Maturing a nanobody against a UspA domain-containing protein, one step at a time

Target, a UspA domain-containing protein from Burkholderiales: MTRILVPIEPEEPARTRSAIEQVVRMRRSDRVTVRLLRVQPKVSGHVAMLFSARELLELQLEAGAEDLQYAQRLLDLAGVPYASTVLVGRTAETIAMAARDYGCDRIVFGRDEPGLAGRIFGSLAQQVRQHLGASGDPQVIGS
Starting binder, a nanobody of 113 residues: QVQLQESGGGLVQAGGSLRLSCAASGNSSSLEVMGWYRQAPGKEREFVAAINRSGITNYADSVKGRFTISRDNAKNTVYLQMNSLKPEDTAVYYCASLLRGYWGQGTQVTVSS

In silico complex, binder last:
């Protein structure tokens, strides 16, 4: 049973489609469990002052749930069972922590769209690899 | 996704007033916390004001008592009423969706003496 974590960035729907397509392909050749993850960024102190800590957390969890809806629809259409998780924190660090805490074998990121200007910064996948260290477990797939 | 469009900037004499508007669209969570930041030439972008859907506000000390943020939830529009304007208020003013970290293109405010 291969445990797959799929981190979702809602601003990149093509990357999401690519990740889901990869997961669907993996399911054909192996038994998999799928977990979607959205990491909500922390807000500034100027924003935090407008809420109690509980109110802010509830808002961030609700926002994260909205962010997962597209990926959930893609998996539903593919008939692939999944779990969903929303966390709050620094994106790459929180993905790495969640992968370890859930005992994931693989973290699947999608691919950038062809023809887009290349990023001059490290990709999220590369940042997550850095937080996981040199062990190679879990395997990080995609860019 | 969030789309933010600022308007209402321009040239005004010191002591005058301007009202900025921000038309916003997006999912419900993206519109929960809206606000304004500004950036003067050669300076870092700084916080001006924020408002949540319930109408609770926060202001930078430099604008308290002179600026008022408000919103019309039915129109998804956020306003910044700027009174008693000073030359140091000269900046590009950005509307923002602050829960998500999205920014508009900005509108220029220039306060002359």
């Amino acid at each position: 049973m291969t445990r797959i974590l799929v981190p979702i960035e809602p601003e990149e729907p093509a990357r999401t489609r690519s990740a889901i397509e990869q997961v669907v392909r993996m399911r054909r050749s192996d038994r998999v469990t799928v977990r979607l993850l959205r990491v909500q960024p922390k807000v500034s102190g100027h924003v935090a002052m407008l809420f109690s800590a509980r109110e802010l957390l509830e808002l961030q969890l609700e926002a994260g749930a909205e962010d997962l809806q597209y990926a959930q629809r893609l998996l539903d259409l593919a008939g692939v069972p999944y779990a969903s998780t929303v966390l709050v924190g620094r994106t790459a660090e929180t993905i790495a922590m969640a992968a370890r805490d859930y005992g994931c074998d693989r973290i699947v990121f999608g691919r950038d769209e062809p023809g887009l200007a290349g990023r001059i910064f490290g990709s999220l996948a590369q940042q997550v690899r850095q937080h996981l260290g040199a062990s190679g477990d879990p395997q990080v797939i995609g860019s | 996704q969030v789309q933010l469009q600022e308007s209402g900037g321009g040239l005004v004499q010191a002591g005058g007033s301007l009202r900025l508007s921000c038309a916003a669209s997006g999912n419900s969570s993206s519109l929960e916390v809206m606000g304004w930041y500004r950036q003067a030439p050669g300076k870092e972008r700084e916080f001006v004001a924020a408002i949540n859907r319930s109408g609770i506000t926060n202001y930078a000390d430099s604008v308290k008592g002179r600026f008022t943020i408000s919103r019309d939830n039915a129109k998804n529009t956020v306003y910044l009423q700027m009174n008693s304007l000073k030359p140091e208020d000269t900046a590009v003013y950005y509307c923002a969706s602050l829960l998500r970290g999205y920014w508009g293109q900005g509108t220029q405010v220039t306060v002359s003496s």

UspA domains belong to the universal stress protein family. Residues were numbered sequentially along each chain. Structures and binding effects alike were computed, the latter from a model's view of the interface; nothing was measured.

The site on the target combined two helical stretches, H46 to L50 and E55 to D67, with strand residues R38 and Q40 and loop residues P10 to E12, P41, V43 and F51. It offered a greasy surface (V47, L50, F51, L59) beside an acidic one (E62, E66, D67). In the starting model, the binder's CDR1 reached both: V33 lay against V47 and F51, while N27 and S29 hydrogen-bonded to E66. In CDR2, N52 and N58 hydrogen-bonded to the backbone of L50 and H46. In CDR3, R100 formed salt bridges with E66 and D67, and Y102 hydrogen-bonded to E11. Each step below applied its substitutions to the parent sequence, meaning the best design so far.

The first step made the substitutions N52S/R100P, in CDR2 and CDR3. With N52S/R100P, the binder was predicted to bind the target far less avidly, so the parent sequence stayed as it was. The old N52 also rested on L50 and F51, and R100 carried the salt bridges. The model settled on no reliable arrangement for the variant, so its new contacts could not be read. One likely factor is that proline has no charge to offer E66 and D67.

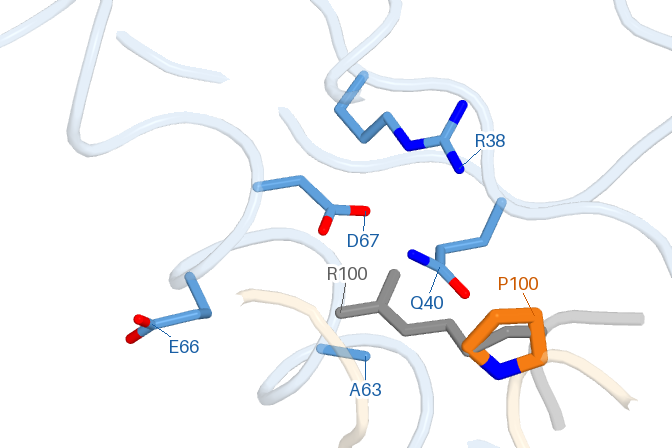
Close-up of R100P, with the old side chain in gray, the new one in orange and target residues, including R38, E66 and D67, in blue. Dashes in these pictures mark polar contacts in a single prediction; the description keeps to bonds found in a majority of the models.

The second step combined S28P/N52S/R100Y. S28P/N52S/R100Y was predicted to strengthen binding to the target, and it became the parent sequence. The binder shifted on the target. P28 now rested on E66, which S28 had only grazed; S52 gave up N52's hydrogen bond and merely brushed L59; Y100 exchanged the salt bridges for a hydrogen bond to Q40 and contact with P41. The swap also took a positive charge away from the target's R38, which may have helped. N52S had been present in the previous step too, so it did not prevent a gain in this setting.

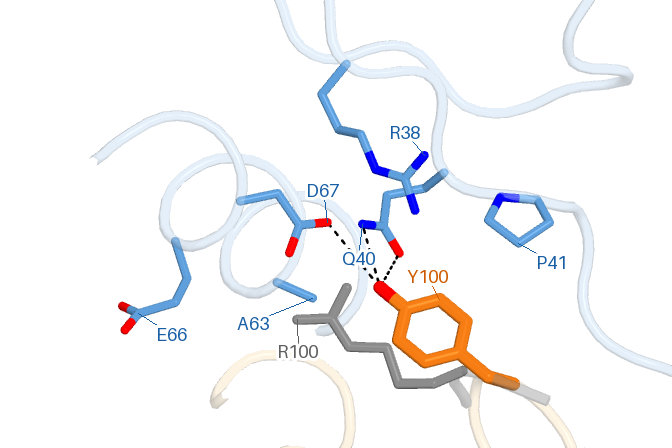
Close-up of R100Y beside target residues R38, Q40, P41, E66 and D67.

Next came S29N/I56T/N58Q. Against the target, the S29N/I56T/N58Q variant was predicted to perform worse than the parent sequence, which was kept. S29 had hydrogen-bonded to D67 and touched A63; N29 only skimmed E66 and D67. I56 had lightly met F51 and E55, whereas T56 met nothing steadily. Q58 kept the hydrogen bond to the backbone of L50. The loss of the polar link at position 29 is a plausible contributor, though the three changes were not separated.

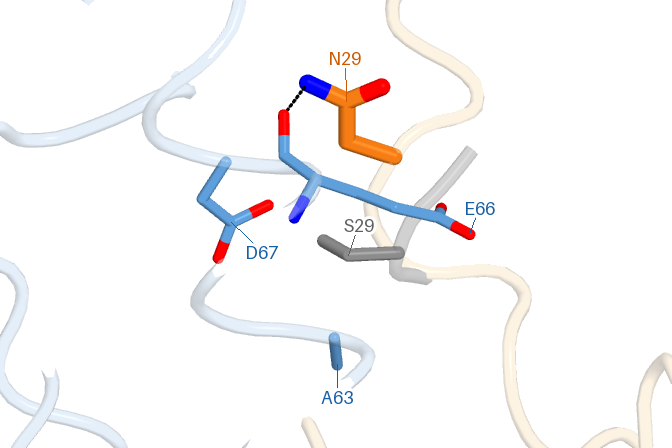
Close-up of S29N beside target residues A63, E66 and D67.

The following step was S30A/Y100M. In silico, S30A/Y100M should have raised affinity for the target, and it was carried forward. Position 30, in CDR1, had no steady target contact before or after. M100 lost the hydrogen bond to Q40 and only lightly met E11, R38 and P41. Elsewhere, Q1 gained a backbone-to-backbone hydrogen bond with E11, and N27 gained contact with P10 and a hydrogen bond to D67. The contacts at the two substituted positions do not explain the improvement; the gains lay around them.

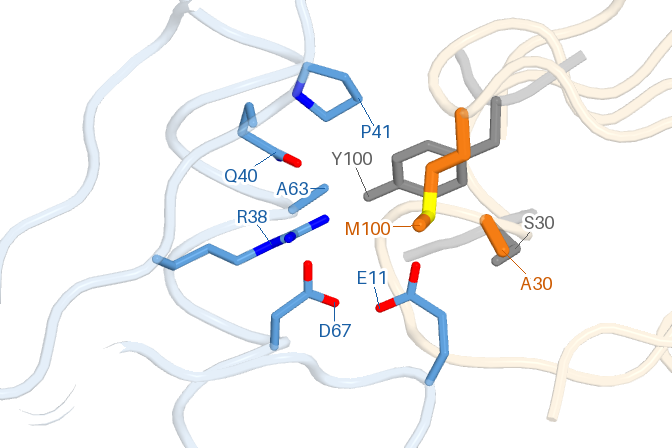
Close-up of Y100M and S30A beside target residues E11, R38, Q40, P41 and D67.

It was through P28K/S29L/Y102L that the binder was next modified, and its predicted affinity for the target fell sharply. The parent sequence stood. There, P28 rested on E66 and D67, S29 hydrogen-bonded to Q40 and D67, and Y102 hydrogen-bonded to E11. No trustworthy arrangement emerged for the variant. Leucine's side chain cannot hydrogen-bond, so both polar side-chain links were probably lost; the added lysine, though opposite in charge to the nearby acids, did not rescue the combination.

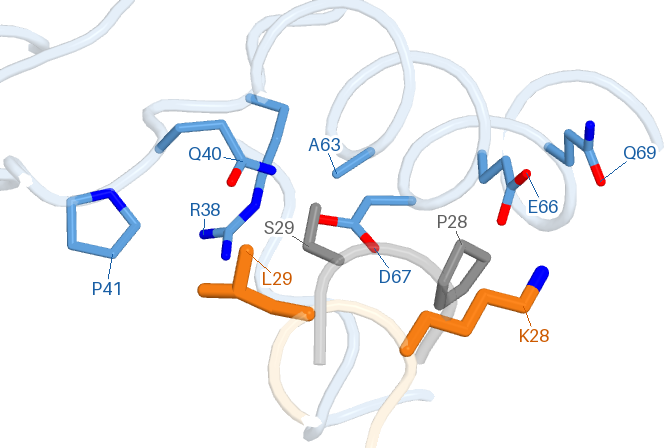
Close-up of S29L and P28K beside target residues Q40, A63, E66 and D67.

Then came P28G/V33F/L99S. With P28G/V33F/L99S, the binder was predicted to bind the target far less avidly, and the parent sequence was retained. V33 had lain against F51 and L99 against Q60. The variant's placement was too uncertain to read. Serine is smaller and more polar than leucine, and phenylalanine bulkier than valine, so a poorer fit is a reasonable inference, but no single change can be blamed.

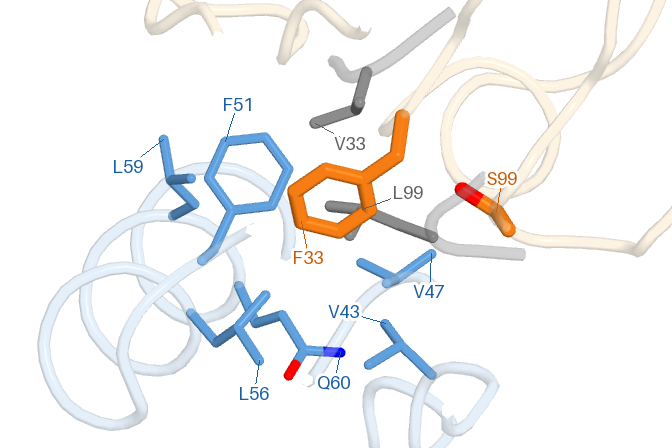
Close-up of V33F and L99S beside target residues V47, F51, L59 and Q60.

The next step was V33A/M34L/M100R. V33A/M34L/M100R was predicted to weaken binding to the target greatly, so it was set aside. R100 regained a salt bridge with D67 and lay against P41, but it again sat near R38. A33 only grazed L59, and position 34 had no steady target contact either way. Repulsion between R100 and R38 may have offset the salt bridge. The hydrogen bonds from Q1 to E11 and from N27 to D67 also disappeared.

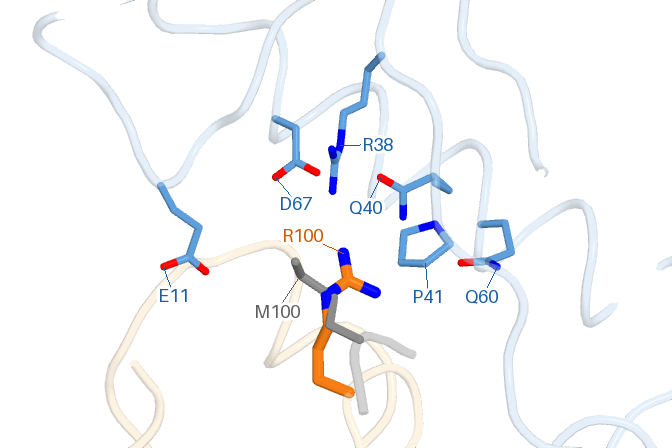
Close-up of M100R beside target residues E11, R38, P41 and D67.

S29R/L98K followed. Against the target, the S29R/L98K variant was predicted to perform far worse than the parent sequence, which remained in place. S29 had supplied hydrogen bonds to Q40 and D67, and L98, in CDR3, had lain against V47. The model gave no dependable arrangement. A charged lysine is a poor match for a greasy valine, which may be part of the reason.

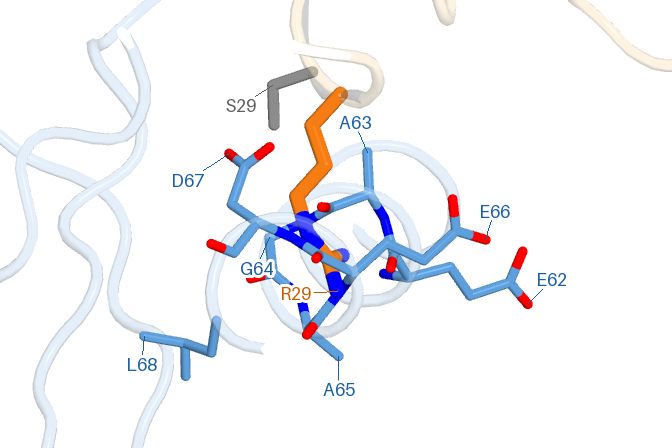
Close-up of S29R, laid onto the earlier design's pose, beside target residues E62, A63, E66 and D67.

The next combination was S29I/L99F/Y102D. In silico, S29I/L99F/Y102D should have lowered affinity for the target substantially, and the parent sequence was kept. The contacts at stake were S29 with Q40 and D67, L99 with Q60, and Y102 with E11. How the variant would sit remained unclear. D102 would place a negative charge where the parent met the acidic E11, so repulsion is a likely contributor.

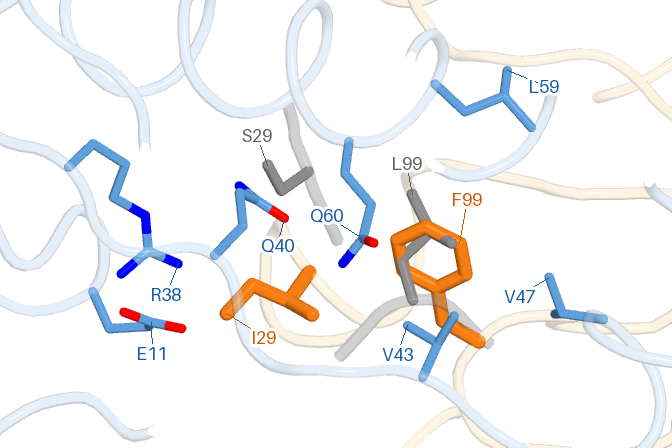
Close-up of S29I and L99F beside target residues Q40, V43, V47, L59 and Q60.

It was through N27H/N58I that the binder was modified next, and its predicted affinity for the target dropped markedly. The parent sequence was unchanged. H27 traded the hydrogen bond to D67 for one to E11, still touching P10. I58 lost the hydrogen bond to the backbone of L50 and rested on F51 instead. Isoleucine's side chain cannot make such a bond, which may account for some of the loss. L98 also lost its contact with V47.

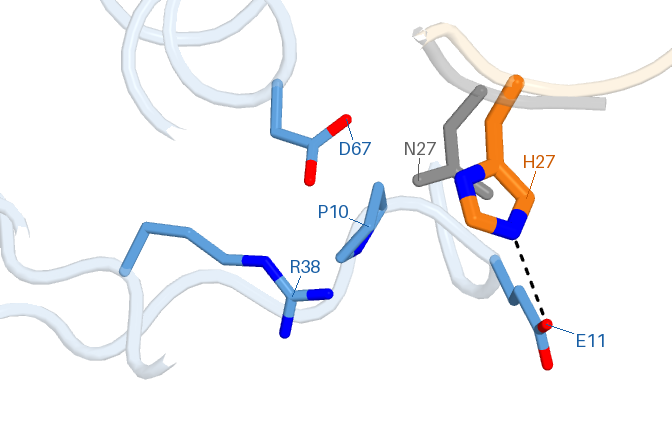
Close-up of N27H beside target residues P10, E11, R38 and D67.

L99F/Y102I was tried next. With L99F/Y102I, the binder was predicted to bind the target less avidly, and the parent sequence was retained. F99 spread over V43, V47, L56 and Q60, a wider contact than L99 had made. I102, however, had no steady target contact, and Y102's hydrogen bond to E11 was gone. The extra greasy contact apparently did not compensate for the lost polar ones.

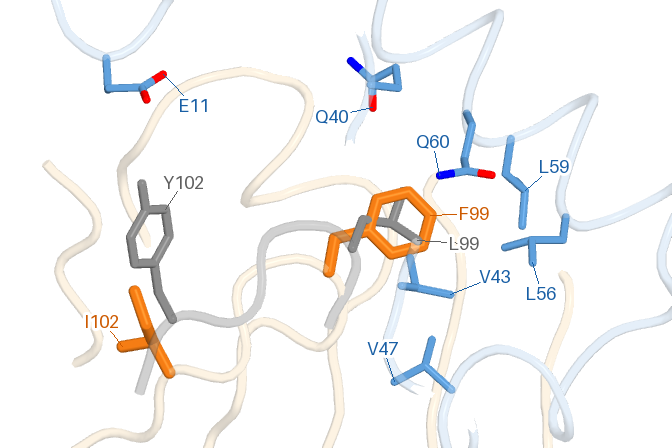
Close-up of L99F and Y102I beside target residues E11, V43, V47, L56 and Q60.

The next step was N27M/M100L. N27M/M100L was predicted to weaken binding to the target, so the parent sequence continued. M27 still lay against P10, and now E11, but lost the hydrogen bond to D67, which methionine's nonpolar side chain could not replace. L100 rested on P41. The loss at position 27 is the likelier explanation, although the pair was not separated.

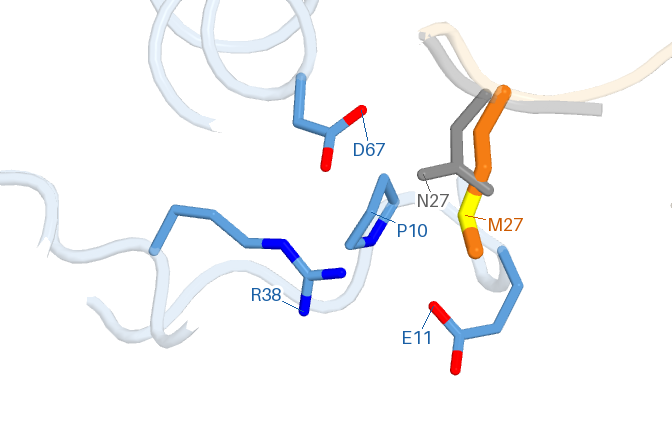
Close-up of N27M beside target residues P10, E11, R38 and D67.

P28T/S29L/L99F came after that. Against the target, the P28T/S29L/L99F variant was predicted to perform far worse than the parent sequence, which was kept. P28 had rested on E66 and D67, S29 had hydrogen-bonded to Q40 and D67, and L99 had touched Q60. The variant's own contacts could not be established. As before, leucine at position 29 would forfeit the side chain's hydrogen bonding, a probable cost.

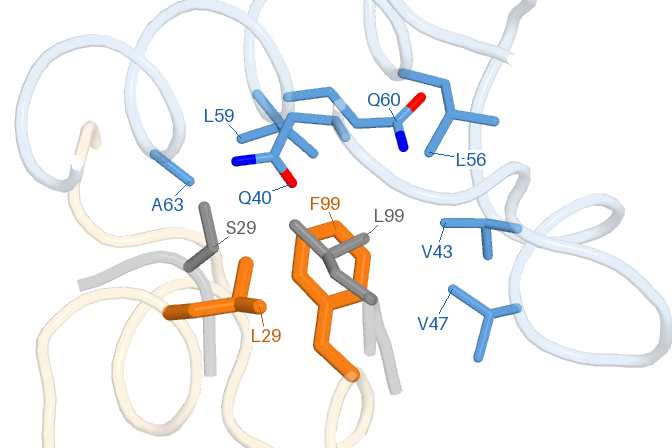
Close-up of L99F and S29L beside target residues Q40, V43, V47, L59 and Q60.

The next pair was R53Q/L99G. In silico, R53Q/L99G should have lowered affinity for the target severely, and the parent sequence stood. R53, in CDR2, had formed a salt bridge with E66, and L99 had lain against Q60. No reliable arrangement was obtained. Glutamine is uncharged and glycine has no side chain, so the loss of both contacts is a reasonable inference.

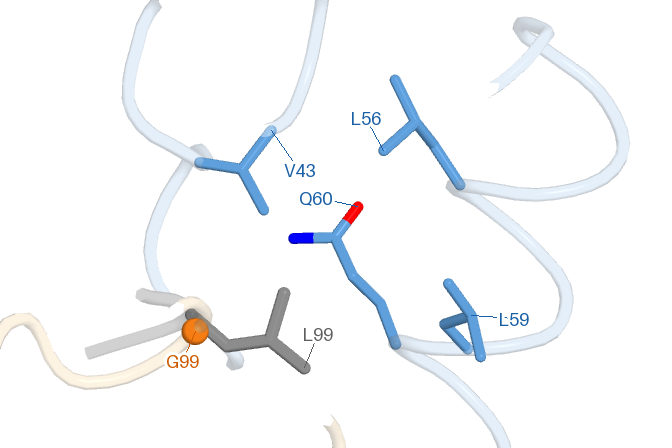
Close-up of L99G beside target residues V43, L56, L59 and Q60.

The last step was E32A/V33A/S54A. It was through E32A/V33A/S54A that the binder was modified, and its predicted affinity for the target rose; this became the new parent sequence. E32 had lain against L59 and A63, which A32 only grazed. A33 kept V33's contact with F51, and position 54 touched nothing steadily before or after. S52 gained contact with F51 and L59. Removing E32's negative charge from near the target's acidic helix may have helped, but the three changes were not separated. V33A had also appeared in an earlier losing trio, so its effect depended on its company or was outweighed there.

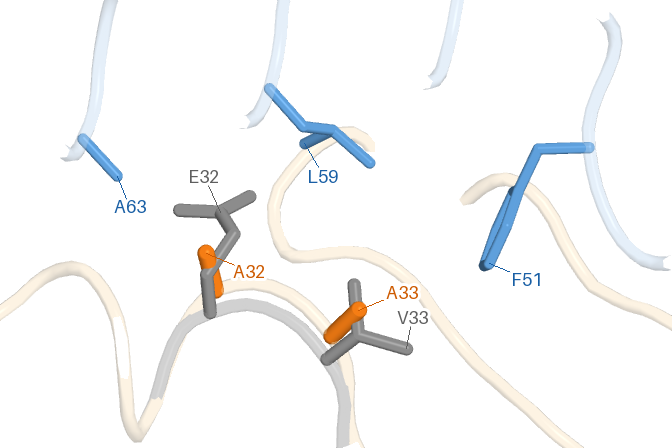
Close-up of E32A and V33A beside target residues F51, L59 and A63.

That last variant was the best overall, predicted to bind far better than the starting binder, with a confidently modelled interface.

Final binder: QVQLQESGGGLVQAGGSLRLSCAASGNPSALAAMGWYRQAPGKEREFVAAISRAGITNYADSVKGRFTISRDNAKNTVYLQMNSLKPEDTAVYYCASLLMGYWGQGTQVTVSS

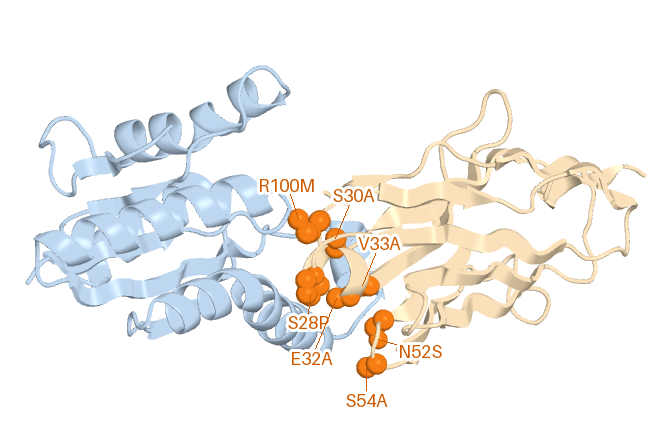
The whole final complex, with the target in pale blue, the binder in pale orange and the side chains that differ from the start shown as orange spheres.

What did this target want from a binder? The predictions favored small or polar CDR1 side chains facing the acidic helix: N27 and S29, both hydrogen-bonded to D67, with P28 lying alongside. Every replacement tried at 27 or 29 sat in a losing combination, as did lysine, glycine and threonine at 28. In CDR2, they favored a positive charge at R53, which bridged E62 and E66 in the final model, and N58, whose side chain hydrogen-bonded to the backbone of L50. I56 added greasy contact with F51. In CDR3, they favored leucines at 98 and 99, against V47, F51 and L59, and a tyrosine at 102 to hydrogen-bond to E11. Position 100 ended as methionine: tyrosine had improved on arginine, and methionine on tyrosine, each with companions, even though a salt bridge was given up. Alanine was accepted at 32 and 33.

The predictions advised against a negative charge facing E11, a positive charge beside R38 or V47, and greasy side chains in place of the polar ones at 27, 29 and 102. Because substitutions were always made together, these are leanings rather than isolated effects, and only an experiment could show whether the final design binds.